The target is an N-acetyltransferase from Flavobacteriaceae (residues unprefixed): MKVSVEKNLERRRYETEVNGYTAFIEYIKAKNAIYLTHTEVPVQLEGHGVGTAMVKEVLNRLKEEGDKVAPLCPFVAAFIKKNREWVPMVADGYNVG

The starting antibody Fv (heavy chain H:, light chain L:, each numbered sequentially) is: VH: EVQLQQSGADLVKPGASVKLSCTASGFTSTKIVFHWVKQRPEQGLEWIGRIRAKNGNTKYDPKFQGKATITTDTSSNTAYLQLSSLTSEDTAVYYCASIEFIGGKQVAYWGQGTSVTVSS VL: DIQMTQSPASLSASVGETVTITCRASGNIIGYLAWYQQKQGKSPQLLVYSASNLADGVPSRFSGSGSGTQYSLKINSLQPEDFGSYYCQHTVSPPHTFGGGTKLEIK

This is the structural model for those sequences.
């Protein structure tokens, strides 16, 4: 499954719209990493893989931009822990176990 | 009663612009999303775009970028569709619609349609 | 963007027959598909949402099914008031494109 992700600079979050509902990942831009701090998937979108698809698309975008990620959000950390091909994107000083 | 009331039919000349309106009444939600749909004579439905009344955020089908501009007036629960540089291809009925989620069920409200005729 | 291919474009059937209209999406729409009926000169009316849920007031002879990229609308025991045009629409992501439509004519 693939979703379209937009970066909302004003709210400092990545967003995707599915079936009229917005899921998002909040971020903080630091000098050496992008901190992914909070993920929200509306209850109406649960059970369809929207959250996982959004994380994957955000990580793809950060990879293309040459950024490292600090997965402070448990949802993102769990995704990377389960999908080890993304571990190289994790910033120094952080790990997903 | 929940209603979407659309503005009346327009006869316009090529190259002109037209601005259609759609006013919502009877809605309990303050987060109305207006969709615009085009239907040429004897043709199917084409999704133009949508606007979120609360914050003015829009999405368009790329086919209508540069042709259509969707705006809203939150104080009057009205959405507008402006069509620019009109040609005969813009002759159509234009519908507004709102898709609501009430009690776990989806409900669709449609306006009556506005006929736009582009003629020299 | 996701395109919807609807078939057939037109269909003639007799009262009492069962008909099926299909839509294929160019990408997975995960069940975010609506079916609309449009009678001549009228606004579209929602029949089915989320692929298989009947909208309020829709007769039980209508049913929707499908998943992934393949979806169907079935009309059992066709009635005279069922003639008109039918459209599928996905809503998984903007643009919310419609299928090309099916004109159902009663013999």
């Amino acid at each position: 499954m693939k979703v379209s992700v937009e970066k909302n600079l004003e709210r400092r979050r990545y967003e995707t719209e599915v079936n009229g509902y917005t899921a998002f990942i909040e971020y903080i831009k630091a000098k050496n990493a992008i901190y992914l701090t909070h993920t929200e998937v509306p209850v109406q979108l649960e059970g369809h893989g929207v959250g996982t698809a959004m994380v994957k698309e955000v990580l793809n975008r950060l990879k293309e931009e040459g950024d490292k990620v600090a997965p402070l959000c448990p949802f993102v950390a769990a995704f990377i822990k389960k999908n080890r091909e993304w571990v190289p994107m994790v910033a120094d000083g952080y790990n997903v176990g | 009663e929940v209603q979407l009331q659309q503005s009346g039919a327009d006869l316009v000349k090529p190259g002109a612009s037209v601005k259609l309106s759609c006013t919502a009444s009877g809605f309990t939600s303050t987060k109305i999303v207006f969709h615009w749909v085009k239907q040429r004579p004897e043709q199917g439905l084409e999704w133009i775009g949508r606007i979120r009344a609360k914050n003015g955020n829009t999405k368009y089908d790329p086919k209508f970028q540069g042709k259509a501009t969707i705006t809203t007036d939150t104080s009057s629960n009205t959405a507008y569709l402006q069509l620019s540089s009109l040609t005969s291809e813009d002759t159509a009925v234009y519908y507004c619609a709102s898709i609501e989620f009430i009690g776990g069920k989806q409900v669709a409200y449609w306006g009556q349609g506005t006929s736009v005729t582009v003629s020299s | 963007d996701i395109q919807m291919t609807q078939s057939p474009a037109s269909l003639s059937a007799s009262v009492g027959e069962t008909v099926t209209i299909t839509c294929r999406a160019s990408g997975n729409i995960i069940g975010y598909l609506a079916w609309y009926q449009q009678k001549q000169g009228k606004s579209p009316q929602l029949l089915v949402y989320s692929a298989s849920n009947l909208a309020d007031g829709v007769p039980s002879r209508f049913s929707g099914s499908g998943s992934g990229t393949q979806y169907s609308l079935k009309i059992n025991s066709l009635q005279p008031e069922d003639f008109g045009s039918y459209y599928c629409q996905h809503t998984v992501s903007p643009p919310h494109t419609f299928g090309g439509g099916t004109k159902l004519e009663i013999k």

All structures and changes in binding described here come from computation, not experiment.

The first candidate is H:Arg52→Pro/H:Lys59→Trp, in CDR-H2. In the starting design, which serves as the baseline, H:Arg52 forms a salt bridge with target Glu17 and a hydrogen bond to the Gly20 backbone, while H:Lys59 pairs with Glu6. The mutations are predicted to impair binding and are discarded. The candidate has no reliable placement on the target, plausibly because neither proline nor tryptophan offers a positive charge to these strand glutamates.

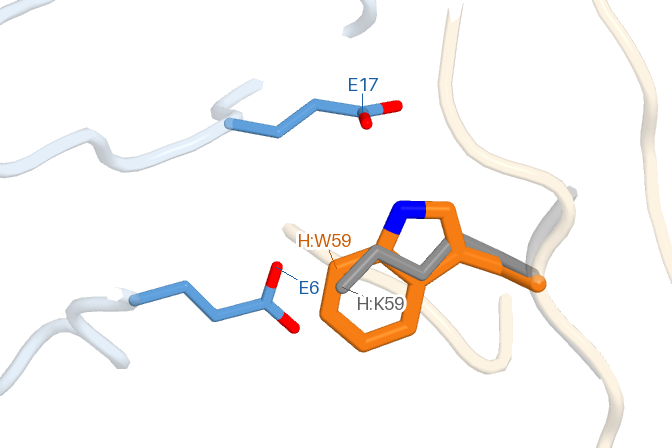
H:Lys59→Trp is overlaid on the baseline pose near Glu6 and Glu17, with the old side chain gray, the new one orange and target residues blue. Here and below, any dashes link polar atoms that lie close in one sampled model; the description keeps to bonds found in a majority of the models.

L:Thr91→Asn/L:Pro94→Lys alters CDR-L3, where L:Thr91 hydrogen-bonds to target Asn19, both backbone to backbone and through a further bond, and L:Pro94 rests against Glu17. This pair is predicted to impair binding and is dropped. No dependable pose emerges. Asparagine may not reproduce the hydrogen-bonding geometry of threonine, and losing proline may loosen the loop, but the effects cannot be separated.

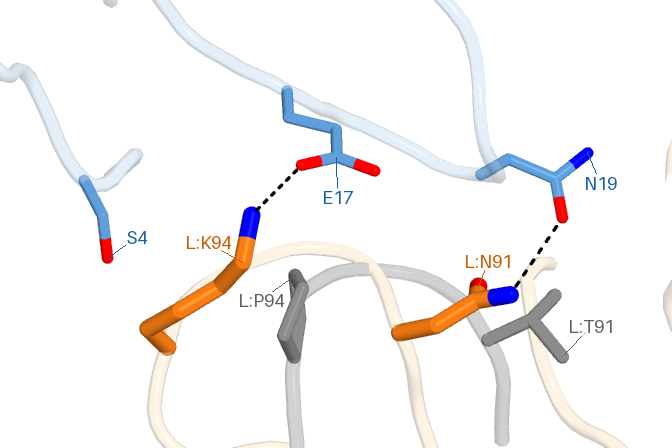
L:Thr91→Asn/L:Pro94→Lys is shown with target Ser4, Glu17 and Asn19.

In the same loop, L:Thr91→Leu/L:Ser93→Arg replaces the threonine bonded to Asn19 and a serine that only grazes Glu17. Binding is predicted to be strongly impaired, so the baseline stands. The position of the Fv becomes uncertain. Leucine has no hydroxyl to offer Asn19, and arginine, although complementary in charge to Glu17, may be too long for this site.

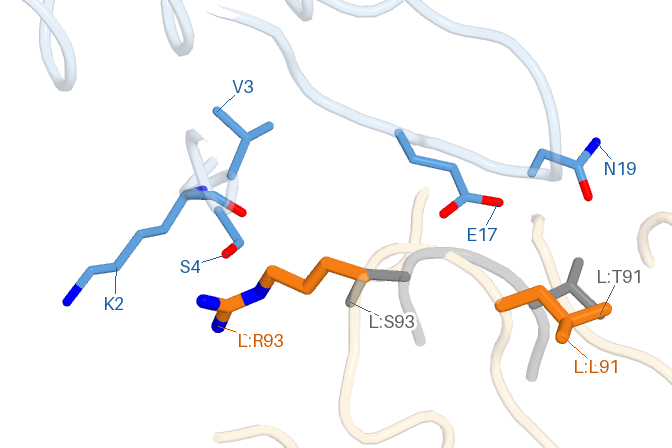
L:Thr91→Leu/L:Ser93→Arg appears beside target Lys2, Val3, Ser4, Glu17 and Asn19.

The mutation L:Ile30→Trp enlarges a CDR-L1 residue that lies against target Met1. It is predicted to leave binding essentially unchanged and is not adopted. Tryptophan keeps the Met1 contact and also reaches Lys2, suggesting that the site has room for bulk but gains little from extra contact with a potentially mobile chain end.

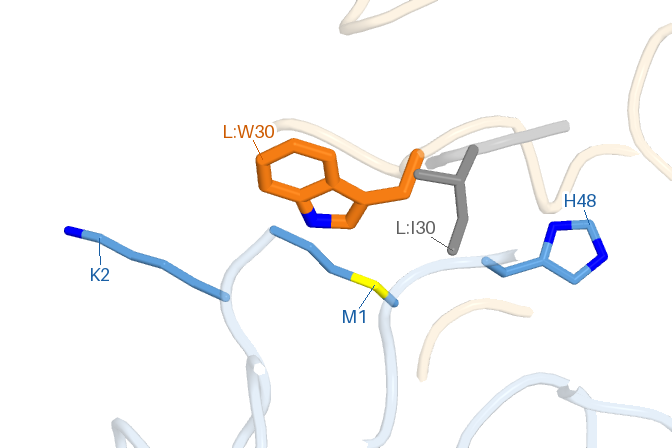
L:Ile30→Trp is shown near target Met1, Lys2 and His48.

H:Phe101→Leu/L:Tyr32→Phe changes both chains. H:Phe101 in CDR-H3 brushes target Tyr21, whereas L:Tyr32 in CDR-L1 sits against Val18, Asn19, Leu45 and His48. The combination is predicted to improve binding and becomes the baseline. H:Leu101 makes light contact with Tyr21 and Gln44, and L:Phe32 retains Val18, Asn19 and His48 but loses Leu45. The contacts do not clearly explain the gain. A ring without a hydroxyl may suit this partly nonpolar patch, although either mutation could be responsible.

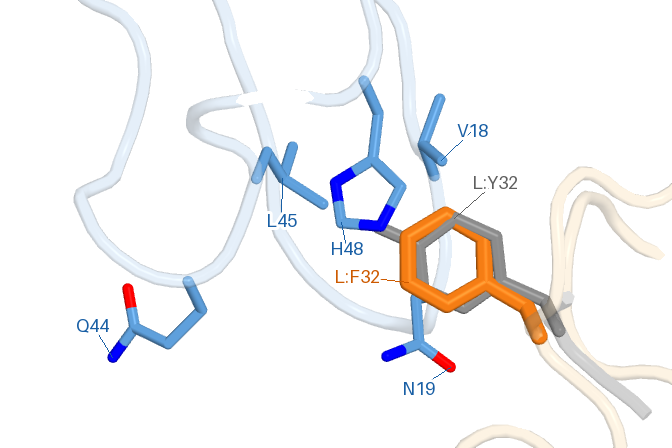
L:Tyr32→Phe is drawn among target Val18, Asn19, Gln44, Leu45 and His48.

H:Arg50→Lys exchanges one basic residue for another at a CDR-H2 position that forms a salt bridge with target Glu17. This single mutation is predicted to impair binding severely, and arginine is retained. The complex no longer has a well-defined arrangement. Charge alone therefore seems insufficient: the reach of arginine and its flat, hydrogen-bonding guanidinium group probably matter for engaging the carboxylate.

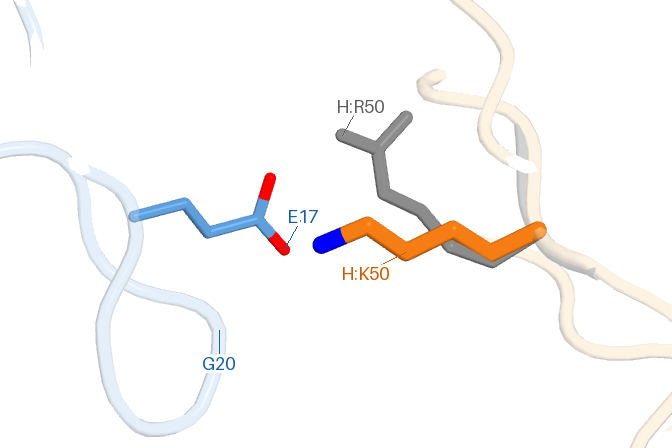
H:Arg50→Lys is overlaid on the baseline pose with target Glu17 and Gly20.

With L:Phe32→Val, a small branched side chain replaces the ring that meets Val18, Asn19 and His48. The prediction is a large impairment of binding, and the candidate is set aside. Its contacts cannot be assigned reliably. Valine is hydrophobic but probably too short to span the patch that phenylalanine covers.

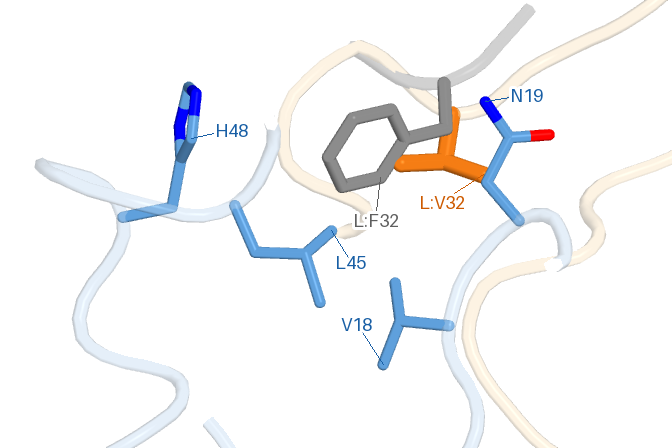
L:Phe32→Val is shown with target Val18, Asn19, Leu45 and His48.

L:Phe32→Tyr/L:Thr91→Arg restores the original tyrosine at that patch and replaces the threonine hydrogen-bonded to Asn19. Together they are predicted to impair binding greatly, and neither is kept. No trustworthy pose is obtained. Tyrosine is compatible with the starting interface, which hints that a long, charged arginine fits poorly beside Asn19, but this candidate does not isolate its effect.

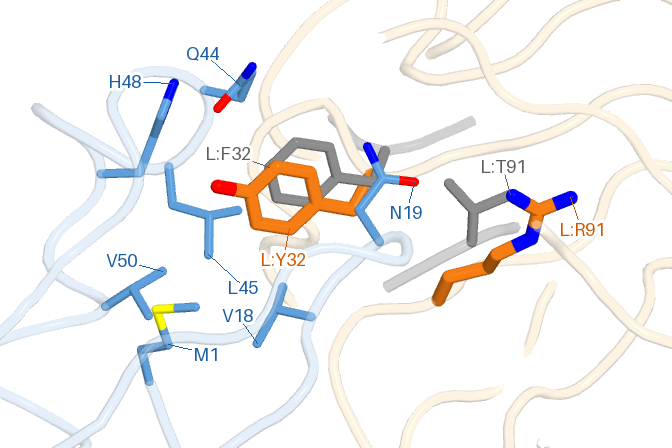
L:Phe32→Tyr/L:Thr91→Arg appears with target residues including Val18, Asn19, Leu45 and His48.

In CDR-H2, H:Arg52→Ser/H:Asn55→Pro replaces the arginine that engages Glu17 and Gly20, along with an asparagine that has no consistent target contact. The candidate is predicted to impair binding and is not carried forward. Its binding mode is unresolved. Serine cannot supply the salt bridge, and proline could additionally distort the loop that presents the other basic residues.

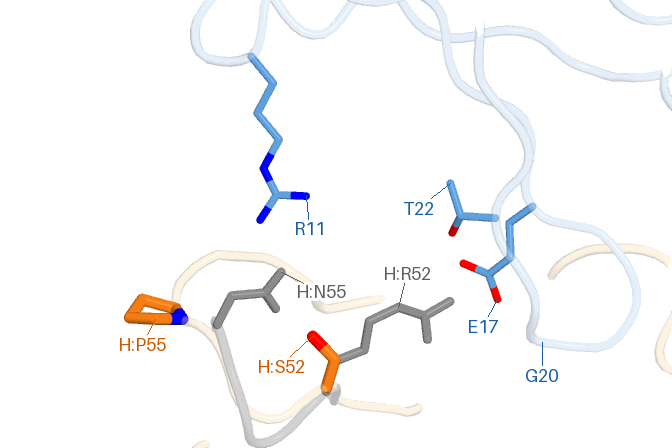
H:Arg52→Ser/H:Asn55→Pro is shown with target Arg11, Glu17, Gly20 and Thr22.

H:Leu101→Ile/L:Val92→Ile varies two aliphatic residues. H:Leu101 lightly touches Tyr21 and Gln44, and the backbone of L:Val92 in CDR-L3 hydrogen-bonds to that of Asn19. Predicted binding is about the same, so the baseline is kept. H:Ile101 grazes only Tyr21, and L:Ile92 preserves the backbone bond. Such modest changes are probably tolerated because one position is peripheral and the other interacts through its main chain.

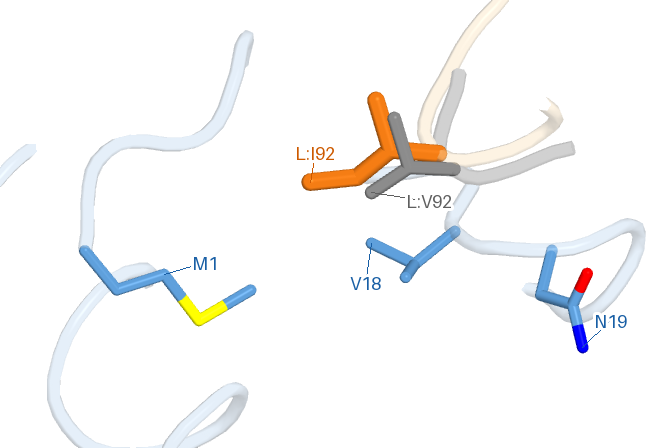
L:Val92→Ile is drawn beside target Met1, Val18 and Asn19.

L:Thr91→His/L:His96→Lys changes the threonine partner of Asn19 and a CDR-L3 histidine in marginal contact with Glu17. These mutations are predicted to impair binding and are rejected. L:His91 nevertheless maintains the hydrogen bonding to Asn19, while L:Lys96 skims Glu17 and Gly20 without forming a salt bridge. The contacts do not account for the loss; crowding by the imidazole or a poorly compensated lysine charge are possibilities.

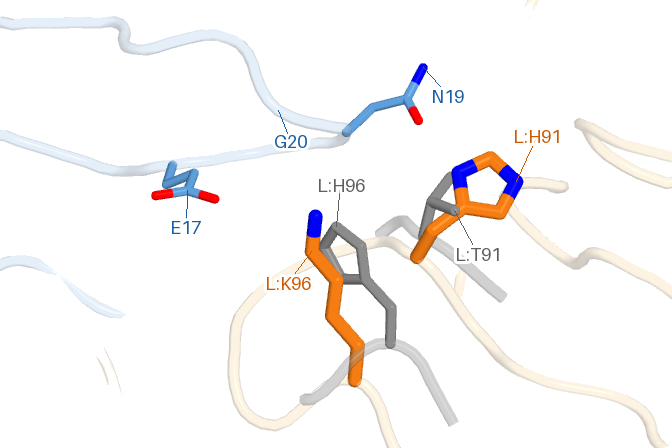
L:Thr91→His/L:His96→Lys is shown with target Glu17, Asn19 and Gly20.

H:Arg52→Lys/L:Thr91→Tyr alters polar contacts on both chains, those of the arginine with Glu17 and Gly20 and those of the threonine with Asn19. A sharp impairment of binding is predicted, leaving the baseline in place. The Fv cannot be positioned with any certainty. Lysine may fail to bridge the carboxylate and the nearby backbone as arginine does, and tyrosine may be too bulky; either or both could contribute.

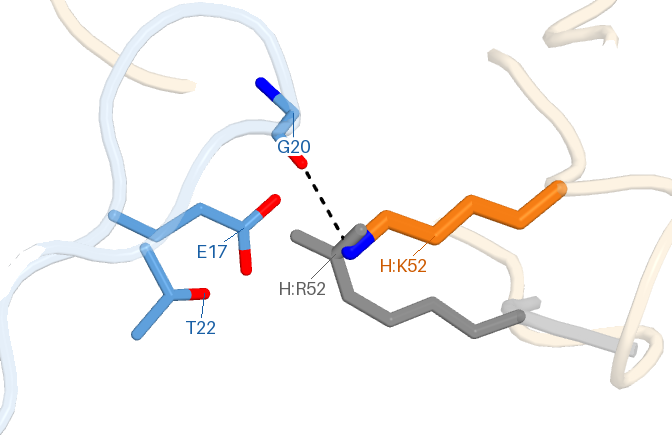
H:Arg52→Lys appears with target Glu17, Gly20 and Thr22.

L:Phe32→Leu places a medium-sized aliphatic side chain where the ring contacts Val18, Asn19 and His48. It is predicted to impair binding strongly, and phenylalanine stays. As with valine, no clear pose results. The two substitutions together suggest that this patch needs a broad, flat aromatic surface and that hydrophobicity alone is not enough.

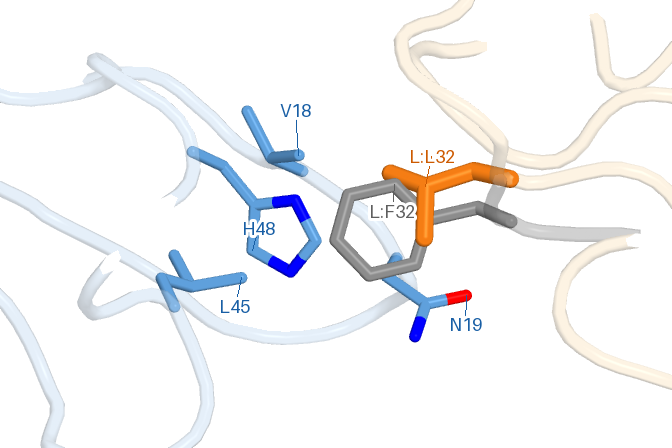
L:Phe32→Leu is shown among target Val18, Asn19, Leu45 and His48.

L:Phe32→Leu/L:Thr91→Val combines that substitution with a methyl in place of the threonine hydroxyl, changing residues that both contact Asn19. Binding is again predicted to be severely impaired, and the pair is discarded. The interface is left undefined. Valine mimics the shape of threonine without its side-chain hydrogen bonding, but its own cost is unknown because L:Phe32→Leu alone already gives a large predicted loss.

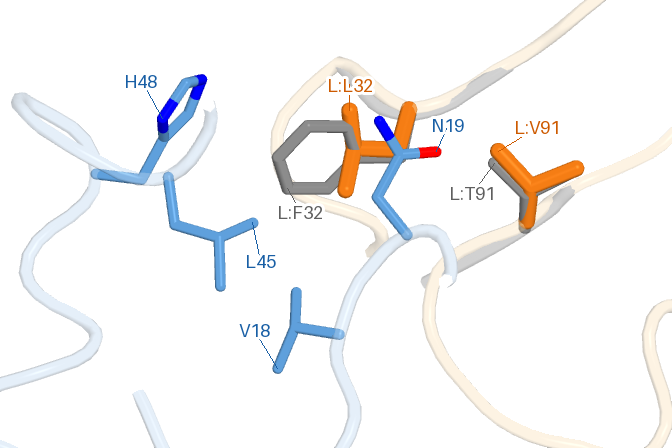
L:Phe32→Leu/L:Thr91→Val is overlaid on the baseline pose with target Val18, Asn19, Leu45 and His48.

H:Gln106→Asp/L:Ser50→Asp introduces acidic residues into CDR-H3 and CDR-L2. H:Gln106 just reaches target Asn19, and L:Ser50 has no persistent contact. The pair is predicted to improve binding and is carried into the baseline. The faint Asn19 contact switches chains, with L:Asp50 now making it and H:Asp106 lacking any stable partner on the target. So small a shift explains little. Longer-range electrostatics or altered loop conformations may contribute, and neither aspartate can be credited alone.

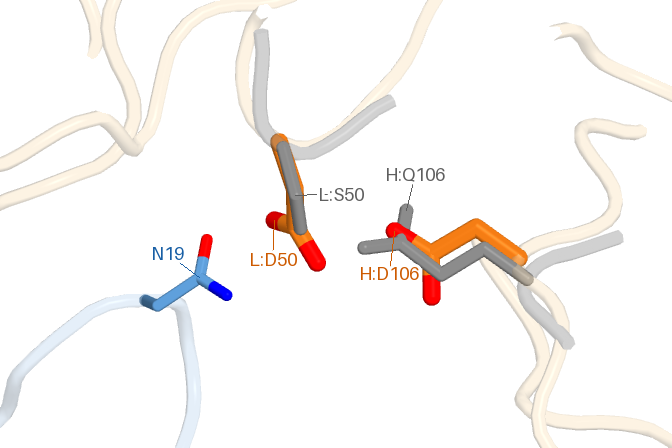
H:Gln106→Asp/L:Ser50→Asp is drawn with target Asn19.

L:Val92→Phe puts an aromatic ring on the CDR-L3 residue that contacts Asn19 through a backbone hydrogen bond. The prediction is improved binding, and this candidate becomes the baseline. L:Phe92 keeps the hydrogen bond and now also nestles against Met1 and Val18. The ring probably buries nonpolar surface beyond the reach of smaller side chains, consistent with isoleucine gaining no such contacts here.

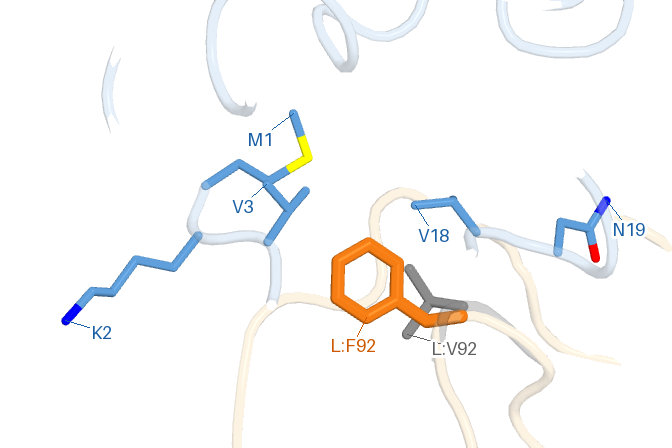
L:Val92→Phe is shown with target Met1, Lys2, Val3, Val18 and Asn19.

H:Ser29→Phe/H:Lys105→Pro changes residues in CDR-H1 and CDR-H3, neither of which is in steady contact with the target. The mutations are predicted to impair binding greatly and are not retained. The new residues also lack lasting contacts, so direct interactions do not explain the result. Proline may reshape CDR-H3, or phenylalanine may disturb packing around CDR-H1.

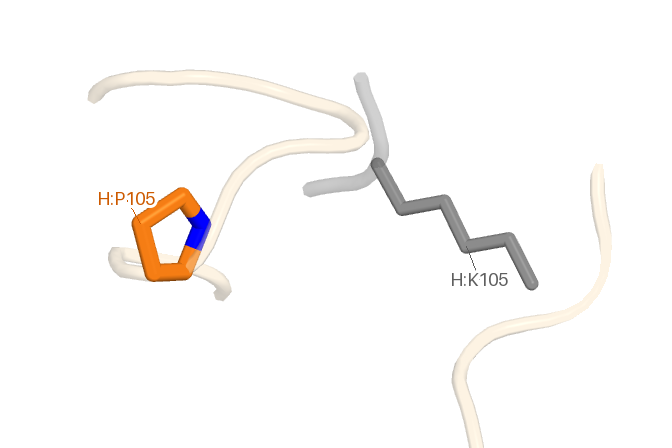
H:Lys105→Pro is shown with the baseline Fv overlaid on the candidate's pose and no target residue near enough to draw.

The best design carries H:Phe101→Leu/H:Gln106→Asp/L:Tyr32→Phe/L:Ser50→Asp/L:Val92→Phe. Together these mutations are predicted to improve binding greatly over the starting Fv, and the interface is modelled with confidence.

Its sequence is: VH: EVQLQQSGADLVKPGASVKLSCTASGFTSTKIVFHWVKQRPEQGLEWIGRIRAKNGNTKYDPKFQGKATITTDTSSNTAYLQLSSLTSEDTAVYYCASIELIGGKDVAYWGQGTSVTVSS VL: DIQMTQSPASLSASVGETVTITCRASGNIIGFLAWYQQKQGKSPQLLVYDASNLADGVPSRFSGSGSGTQYSLKINSLQPEDFGSYYCQHTFSPPHTFGGGTKLEIK

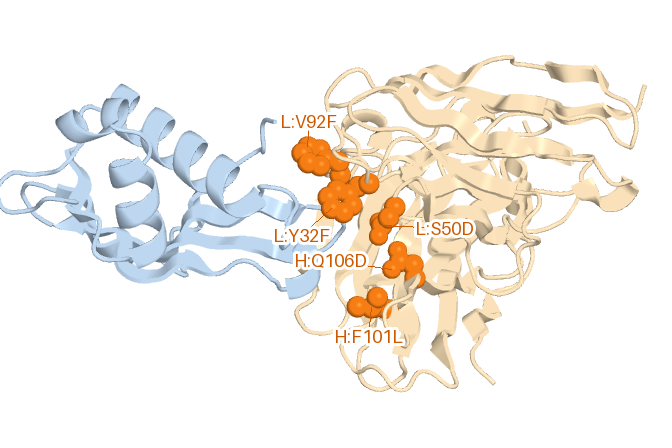
The whole final complex is shown with the target pale blue, the Fv pale orange and side chains that differ from the start as orange spheres.

For this target, the predictions favor a basic CDR-H2 facing the strand glutamates, with H:Arg50 and H:Arg52 on Glu17 and H:Lys59 on Glu6. H:Arg52 also holds the Gly20 backbone, and lysine is no substitute for H:Arg50. On the light chain they favor aromatic packing around a polar anchor. The small L:Thr91 and the backbone of L:Phe92 hydrogen-bond to Asn19, the L:Phe32 ring covers Val18, Asn19 and His48, and the L:Phe92 ring meets Met1 and Val18. L:Ile30 against Met1 and His48, and L:Pro94 against Glu17, complete the interface, while H:Asp106 and L:Asp50 are favored as a pair at its edge.

The predictions argue against removing the CDR-H2 charges or replacing L:Phe32 with an aliphatic residue. They also favor leaving L:Thr91 alone, since every candidate that changes it fares worse, although always alongside another mutation. Enlarging L:Ile30 offers no evident benefit, and proline or bulky substitutions in the loops warrant caution even where they do not touch the target.